Side-chain changes in a minibinder against a bacterial BFN domain-containing protein

The target was a bacterial BFN domain-containing protein, modelled with this sequence: MNKVSLEIIGLTYSESSTGAYVLILGDKNSQRRLPIVIGSAEAESIAVGIEKHKNGRPHTHDLFLRFAKEFGVEISEVVINRFRDGVYYAMLVCKQGDDLTMIDARPSDAIAIAVRLGCEINAYESVMEEAGIIMDDIEKPRPEAQDDVIINKGNEDTSLDMLDIEALEDLLQEAIDNEDYQRAAQIRDEINGRV

The starting design was a 79-residue minibinder: NEKEKEKKKRKKKVIKKIEKEIKKLKGDSDKRKKKLMKVMTEIIDKIFKIFPNGLFEDPEELEKYALDFALPVLNFLTQ

The two are predicted to dock like this:
């Protein structure tokens, strides 16, 4: 299966929401983003793991990793492996000796584990194709980019599968007028796939 | 059908809410606000296409989920 390497782009919320946070994962090799709604407790665990904060009590994810280490279980990567009916699924790829095991996990838990370990975060290409979005970033990122969260990477692509044929034809002409032939090709391919 | 008409009505409400929030942004050019609006509309369209299967038969709950998704994403894009 084709895997896409991801990084944490950001973790955000709005005061207008009911406590929902959005974890934004980004494809390292493209402008595709995977935004995942998570709860505030899950967001806190991820934020603590990113910041390497030492002052709080251990989260469940810290205990989980200590348990895994004491029993000789290595977690080599986390994979966002499925998107169905609006729900993301993840798995922990675990090794104990020569045994390889994949443990189903919520994406929020998988990411909380990954940030603590520094292991790879991946998604199947099929997940990125179905649920991935292009986020335009109009503001320049801050110049202090580090090995932590990378901010302000967006894309200019349109979510083409959400538009009817008439709208797609308008966007095709606009893309041609702007000499954006990569976008024009994407729009044309979407039109042709709707025979 | 009545559910599909109600979903379209709710989607327009979410888009309008996002438009109002974008118009409140200070220091951003009209060009940037239009680009933000285009991106946010595409995200909202995708939510209403992808997420209704099974979990959000009530259009009001889908509207709430869409706002809980879109408002934090807008905040992220504008920081």
């Amino acid at each position: 299966m084709n895997k896409v390497s991801l990084e944490i782009i950001g973790l955000t919320y709005s005061e207008s929401s009911t406590g929902a946070y959005v974890l934004i994962l980004g494809d390292k090799n493209s402008q595709r983003r995977l935004p995942i709604v998570i709860g505030s407790a899950e967001a806190e665990s991820i934020a603590v793991g990113i910041e390497k904060h030492k002052n709080g009590r251990p989260h469940t994810h810290d205990l989980f990793l200590r348990f895994a280490k004491e029993f000789g279980v290595e977690i080599s990567e986390v994979v966002i492996n499925r998107f169905r009916d609006g729900v993301y699924y993840a798995m922990l790829v675990c090794k104990q000796g020569d045994d390889l095991t994949m443990i189903d996990a919520r994406p929020s838990d998988a990411i909380a584990i990954a940030v603590r370990l520094g292991c790879e975060i991946n998604a199947y290409e099929s997940v990125m194709e179905e649920a991935g979005i292009i986020m335009d970033d109009i503001e320049k990122p801050r110049p202090e980019a580090q090995d932590d969260v990378i901010i302000n990477k967006g894309n200019e692509d349109t979510s083409l599968d959400m538009l009817d044929i008439e709208a797609l034809e308008d966007l095709l002409q606009e893309a041609i007028d702007n000499e954006d032939y990569q976008r024009a090709a994407q729009i044309r391919d979407e039109i042709n796939g709707r025979v | 059908n009545e559910k599909e008409k109600e979903k379209k009505k709710r989607k327009k409400k979410v888009i309008k809410k996002i438009e109002k929030e974008i118009k409140k942004l200070k220091g951003d050019s009209d060009k940037r606000k239009k680009k933000l609006m285009k991106v946010m509309t595409e995200i909202i369209d995708k939510i209403f296409k992808i997420f209704p299967n099974g979990l959000f038969e009530d259009p009001e709950e889908l509207e709430k989920y869409a706002l809980d998704f879109a408002l934090p994403v807008l905040n992220f894009l504008t920081q």

All structures and binding effects described here were computed, and none was measured.

The first variant combined Phe69→Tyr and Phe76→Met in the binder's third helix. Phe69 had rested against target Pro35 and Val37, and Phe76 against target Ile9, Thr12 and Ile24. The variant was predicted to bind worse, so the starting design remained the current lead. No reliable complex emerged. Either an added hydroxyl or a lost ring could have disturbed these largely nonpolar contacts.

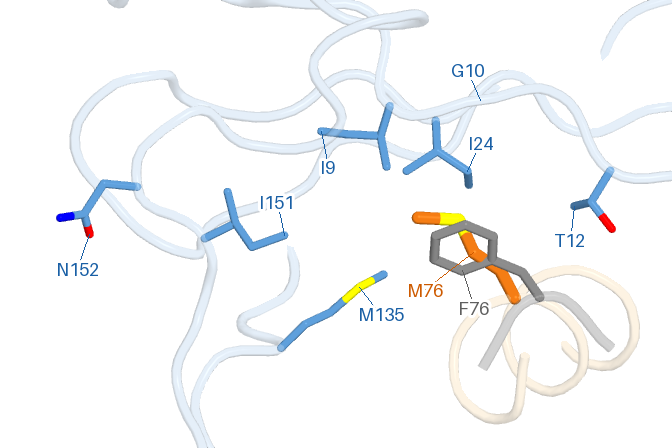
Phe76→Met is shown with the old side chain in gray, the new one in orange, and target residues including Ile9, Thr12 and Ile24 in blue. Throughout, dashed lines are the polar contacts of just the one model drawn; a bond that most other predictions lack is treated as absent in the text.

Asp30→Lys reversed a charge in the binder's second helix, where the aspartate had no lasting target contact. Predicted affinity was about the same, and the change was not kept. The lysine also stayed clear of the target, which probably explained the result, although the binder shifted and its Arg32 traded a hydrogen bond to the backbone of target Ile138 for contact with target Lys140.

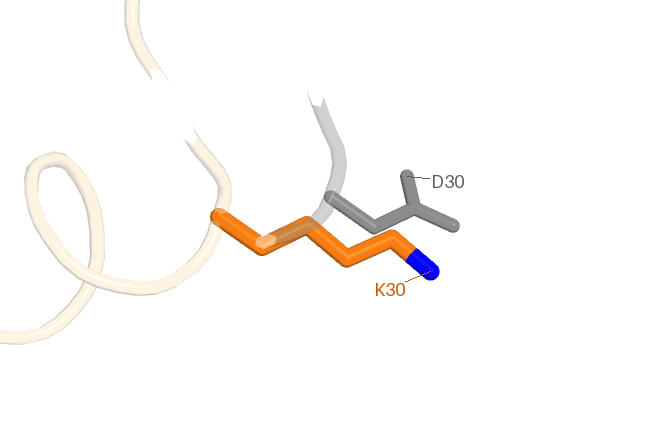
Asp30→Lys is shown with no target residue near enough to be drawn.

Lys35→Arg altered a second-helix residue that lay against target Ile138. Predicted binding hardly moved, and the current lead stood. The variant could not be placed with confidence, but one long, positive side chain may simply have substituted for another.

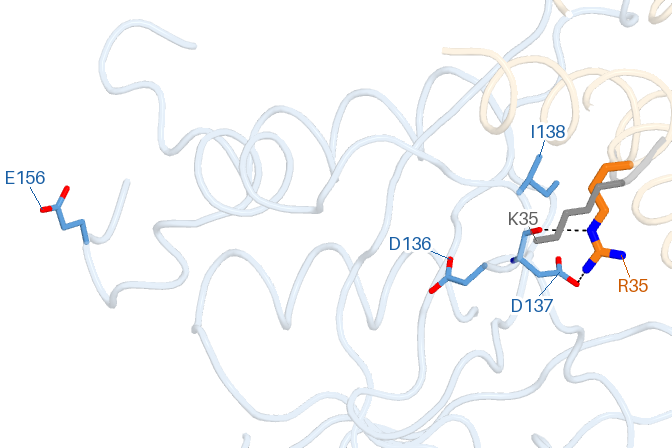
Lys35→Arg is shown with target Asp136, Asp137 and Ile138.

Leu36→Ile was paired with Glu61→Arg. Leu36, in the second helix, had touched target Ile138, whereas Glu61, in the third, had no consistent partner. This variant was predicted to bind better and became the current lead. Ile36 kept the Ile138 contact, and Arg61 remained free of the target. The binder settled differently, however: its Asp28 formed a salt bridge with target Lys140, its Arg32 lay against that same lysine, and its Lys46 hydrogen-bonded to the backbone of target Glu130. These additions may have supplied the gain, which could not be assigned to either change alone.

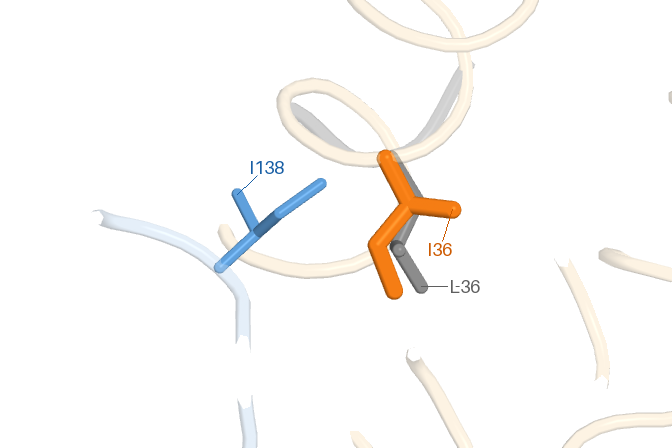
Leu36→Ile is shown beside target Ile138, with the old binder laid onto the new pose.

Lys35→Tyr put an aromatic ring where the binder's lysine had met target Ile138. Predicted affinity was lower, and the change was dropped. There was no dependable structure, but the tolerance of arginine suggested that this position suited a flexible, positive side chain, perhaps because target Asp136 and Asp137 were nearby.

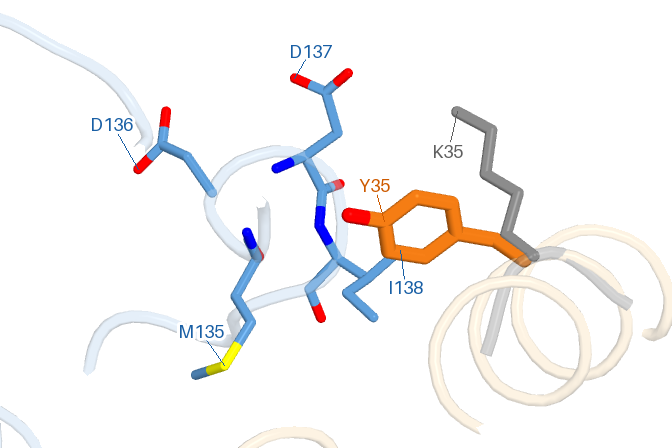
Lys35→Tyr is laid onto the earlier design's pose, with target Met135, Asp136, Asp137 and Ile138.

The next variant carried Arg32→Asn and Phe76→Tyr. Binder Arg32 had hydrogen-bonded to the backbone of target Ile138 and lain against target Lys140 despite their like charges. In the current lead, Phe76 sat among target Ile9, Thr12, Ile24, Met135 and Glu139. The pair was predicted to bind worse and was discarded. Its binding geometry was uncertain. Asparagine may have been too short for the backbone bond, or the tyrosine hydroxyl costly to bury.

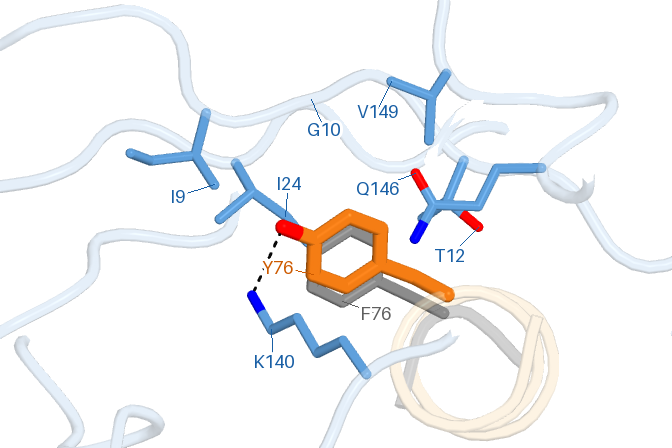
Phe76→Tyr is shown with target residues including Ile9, Thr12, Ile24 and Lys140.

Phe56→Lys and Phe76→Arg replaced two rings with positive side chains. Phe56, in the loop between the second and third helices, had only grazed target Asp85 and Gly86, while Phe76 had occupied the patch around target Ile9, Ile24 and Met135. Predicted affinity was far lower, and neither change was kept. No credible complex was obtained. Placing a charge against nonpolar residues was a likely cost, although the loop change may have contributed.

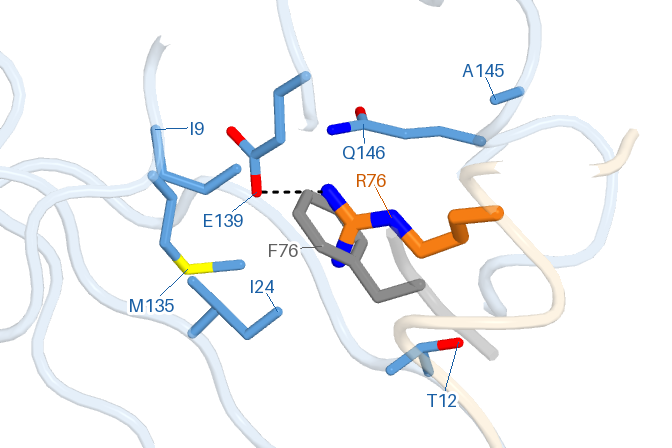
Phe76→Arg is shown with target residues including Ile9, Ile24, Met135 and Glu139.

Phe76→Leu was then tried alone, changing the ring that contacted target Ile9, Thr12, Ile24, Met135 and Glu139. The variant was predicted to bind far worse, so phenylalanine stayed. Although the new contacts could not be established, the result suggested that nonpolar character was insufficient here and that the patch needed the size and flat face of the ring.

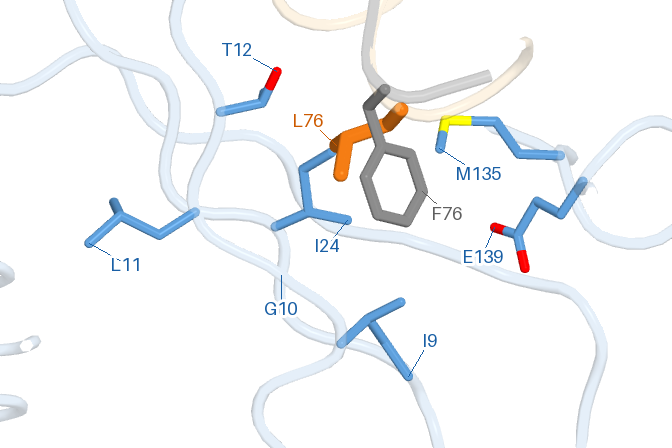
Phe76→Leu is laid onto the earlier design's pose, with target residues including Ile9, Thr12, Ile24 and Met135.

Ile50→Val shortened a second-helix side chain that leaned on target Phe83. Predicted affinity was essentially unchanged, and isoleucine was retained. Valine still reached Phe83, so the smaller branched residue apparently sufficed. The salt bridge between binder Asp28 and target Lys140 disappeared without evident cost.

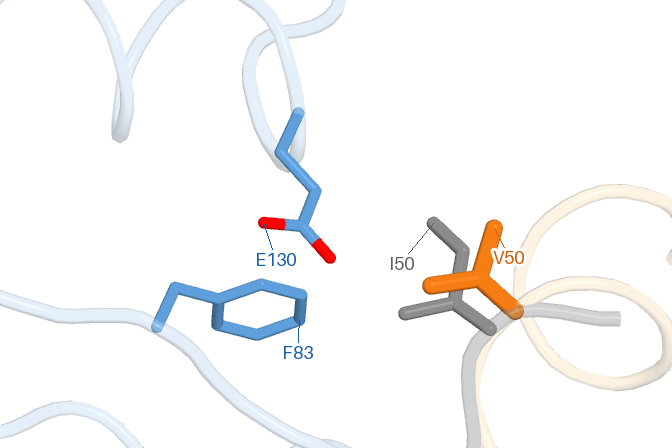
Ile50→Val is shown with target Phe83 and Glu130.

Ile36→Arg introduced a charge where the binder's isoleucine met target Ile138. Much worse binding was predicted, and the current lead was kept. The variant had no well-defined placement. Because leucine and isoleucine had both made this contact, a long, charged side chain probably fitted poorly in a small nonpolar site.

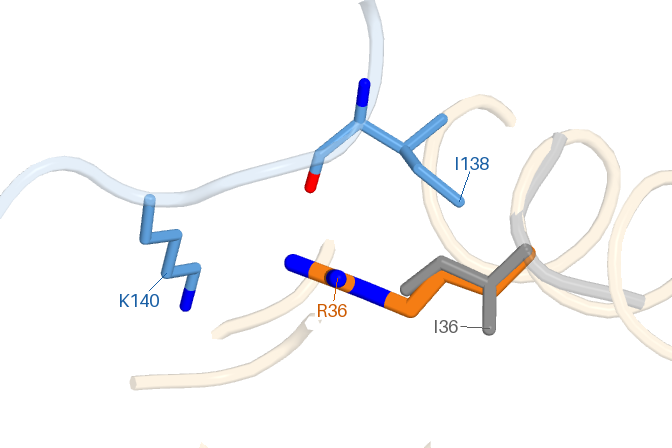
Ile36→Arg is laid onto the earlier design's pose, with target Ile138 and Lys140.

Pro72→Gly removed a side chain from the third helix. The proline had touched target Thr12, Tyr13, Ser14, Ser17 and Val22, and its backbone had hydrogen-bonded to Thr12. Predicted affinity was higher, making this the current lead. Glycine kept only the backbone bond, while binder Asp68 gained a hydrogen bond to target Ser16 and contact with target Thr18. Binder Asp28, Lys46 and Lys64 lost their polar links to target Lys140, Glu130 and Thr18, respectively, and binder Glu21 approached the like charge of target Glu15. These contacts did not clearly explain the gain; removing a rigid proline may have eased the helix's fit against the target.

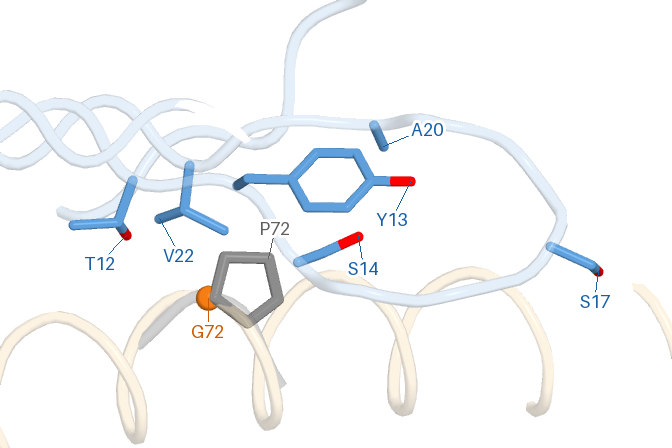
Pro72→Gly is shown with target residues including Thr12, Tyr13, Ser14 and Val22.

Pro52→Lys, in the loop, came together with Lys64→Gln, in the third helix. Neither old residue held a persistent target contact in the current lead. The variant was predicted to bind far better, and both changes were carried forward. Lys52 found no partner, but Gln64 rested on target Thr18. Binder Lys46 regained its bond to the backbone of target Glu130, and both it and binder Ile50 now touched target Ala131. A freer loop may have seated the second helix better, or glutamine may have suited Thr18, but the two effects could not be separated.

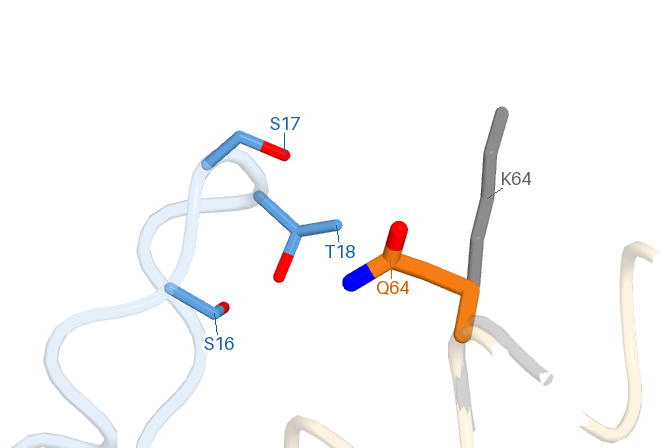
Lys64→Gln is shown with target Ser16, Ser17 and Thr18.

Ile43→Phe enlarged a second-helix residue lying against target Ile133 and Met135. Predicted affinity fell sharply, and the change was rejected. The ring kept Ile133 but exchanged Met135 for target Pro35. Binder Phe69 also reached target Val22 and Ile36, and binder Val73 reached target Met135. The added contacts did not account for the loss, though the bulky ring may have crowded the interface.

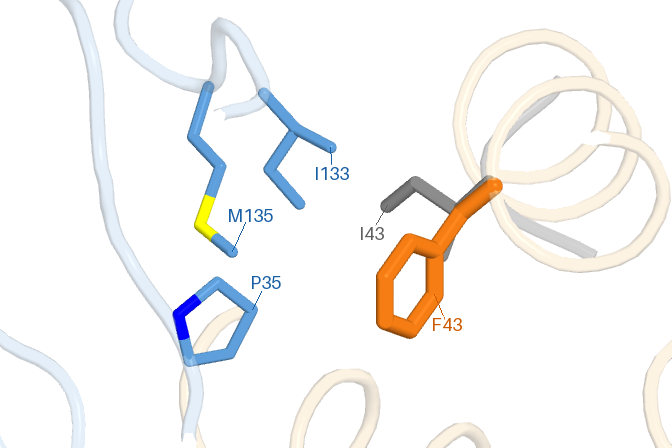
Ile43→Phe is shown with target Pro35, Ile133 and Met135.

Asp68→Ser changed a third-helix residue that hydrogen-bonded to target Ser16 and Thr18 and lay against Thr18 and Ala20. This variant was predicted to bind worse and was set aside. Serine preserved those bonds, and its backbone bonded to target Ser14, but its packing against Thr18 and Ala20 was gone, as was binder Gln64's contact with Thr18. Aspartate probably filled this target loop better, and its carboxylate may have accepted stronger hydrogen bonds.

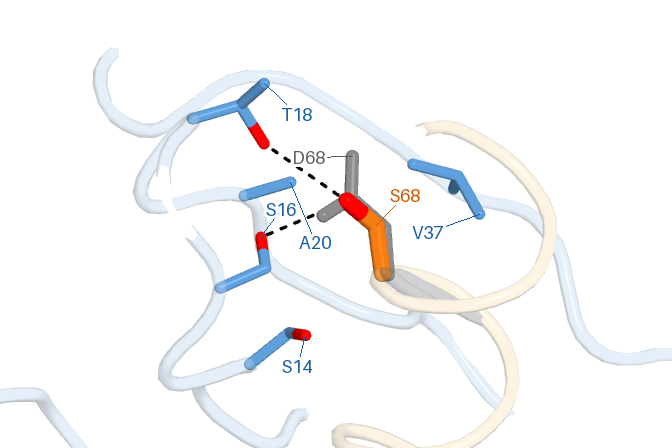
Asp68→Ser is shown with target residues including Ser14, Ser16, Thr18 and Ala20.

Glu57→Lys was combined with Val73→Ile. Glu57, in the loop, had no regular target contact, and Val73, in the third helix, touched target Pro35. The variant was predicted to bind about as well as the current lead, which was retained. Lys57 stayed away from the target, Ile73 added target Met135 to its Pro35 contact, and binder Asn75 lost contact with target Thr12. The gain and loss may have offset each other.

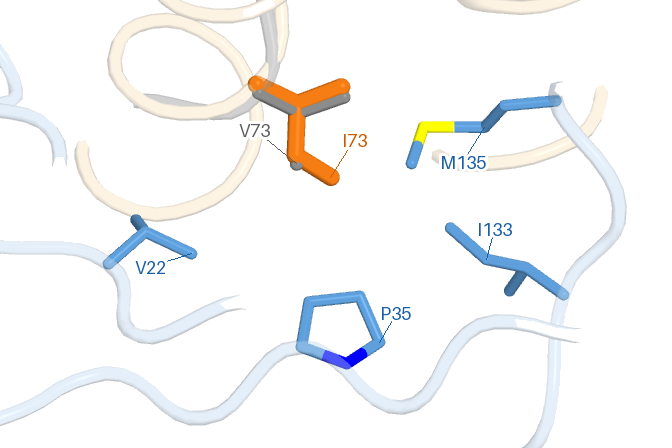
Val73→Ile is shown with target Val22, Pro35, Ile133 and Met135.

Asn75→Asp replaced an amide with an acid in the third helix. The asparagine had touched target Thr12 and Asn152, with hydrogen bonds to Asn152 and the backbone of target Tyr13. Predicted affinity was lower, so asparagine stayed. Aspartate kept everything except the Tyr13 bond, probably because a carboxylate cannot donate a hydrogen bond to a backbone carbonyl.

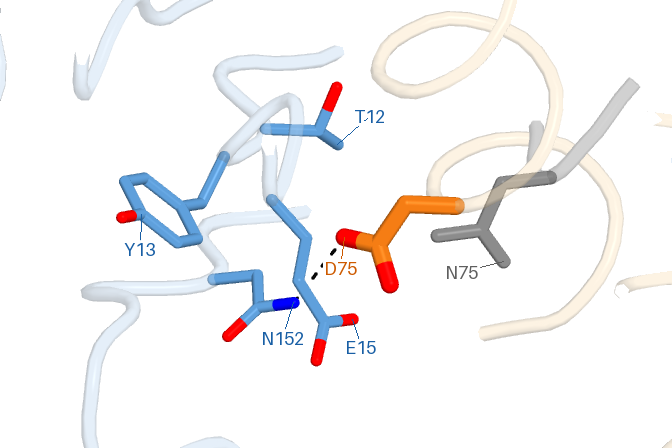
Asn75→Asp is shown with target Thr12, Tyr13, Glu15 and Asn152.

Asn53→Lys altered a binder loop residue that both touched and hydrogen-bonded to target Asp85. No appreciable difference in binding was predicted, and the change was not adopted. Lysine stayed against Asp85 without the hydrogen bond, a loss that general attraction between opposite charges may have balanced.

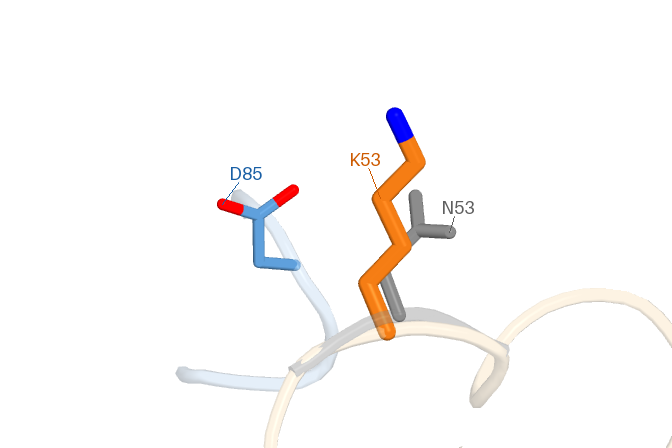
Asn53→Lys is shown with target Asp85.

Phe56→Trp enlarged the loop's aromatic residue, which by then rested on target Gly86. The variant was predicted to bind better and became the current lead. Tryptophan kept that contact and hydrogen-bonded to the backbone of target Asp85 and Gly86. Its indole NH, a donor that phenylalanine lacks, was the likely source of the gain.

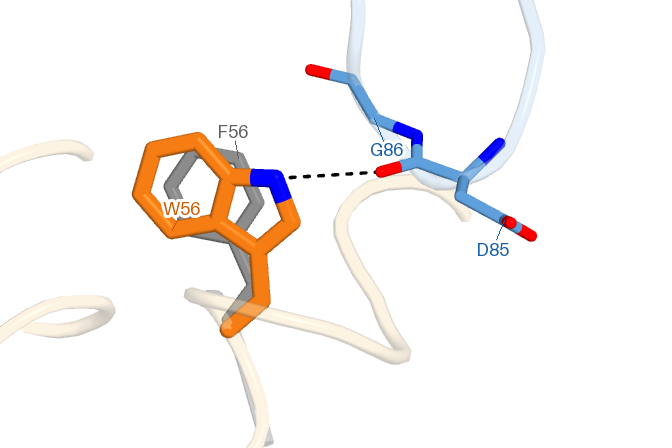
Phe56→Trp is shown with target Asp85 and Gly86.

That variant was the best overall and was predicted to bind far better than the starting design, with a confidently modelled interface. It carried Leu36→Ile, Pro52→Lys, Phe56→Trp, Glu61→Arg, Lys64→Gln and Pro72→Gly, giving this sequence: NEKEKEKKKRKKKVIKKIEKEIKKLKGDSDKRKKKIMKVMTEIIDKIFKIFKNGLWEDPERLEQYALDFALGVLNFLTQ

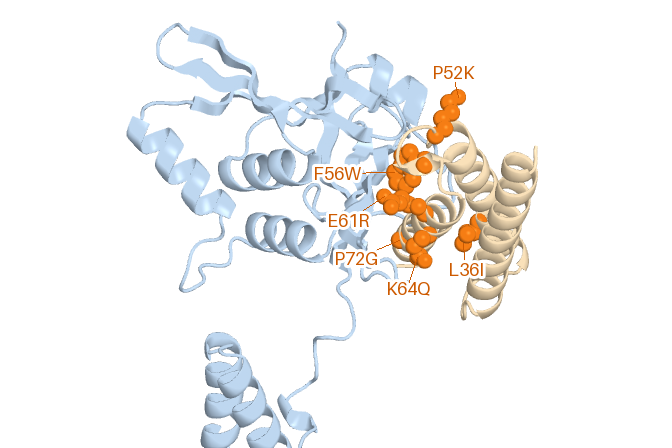
The final complex is shown with the target in pale blue, the binder in pale orange, and side chains that differ from the start as orange spheres.

Taken together, the predictions favored nonpolar side chains of matched size on two helices, flanked by specific hydrogen bonds. In the binder's third helix, they favored phenylalanine at 76 against target Ile9, Ile24 and Met135, aspartate at 68 against target Ser16 and Thr18, asparagine at 75 for the backbone of target Tyr13, and glycine over proline at 72. Binder Phe69 and Val73 covered target Pro35. In the second helix, branched aliphatic residues suited positions 36, 43 and 50, facing target Ile138, Ile133 and Phe83, and a long, positive residue suited position 35. In the binder's loop, tryptophan at 56 was favored for its reach to the target backbone. Lys52 with Gln64, like Ile36 with Arg61, was favored only as a pair.

The predictions disfavored every variant that replaced binder Phe76, although only leucine was tried alone. They also went against arginine at 36, aromatic rings at 35 and 43, serine at 68 and aspartate at 75, while a lysine added at 30, 53 or 57 brought no evident benefit.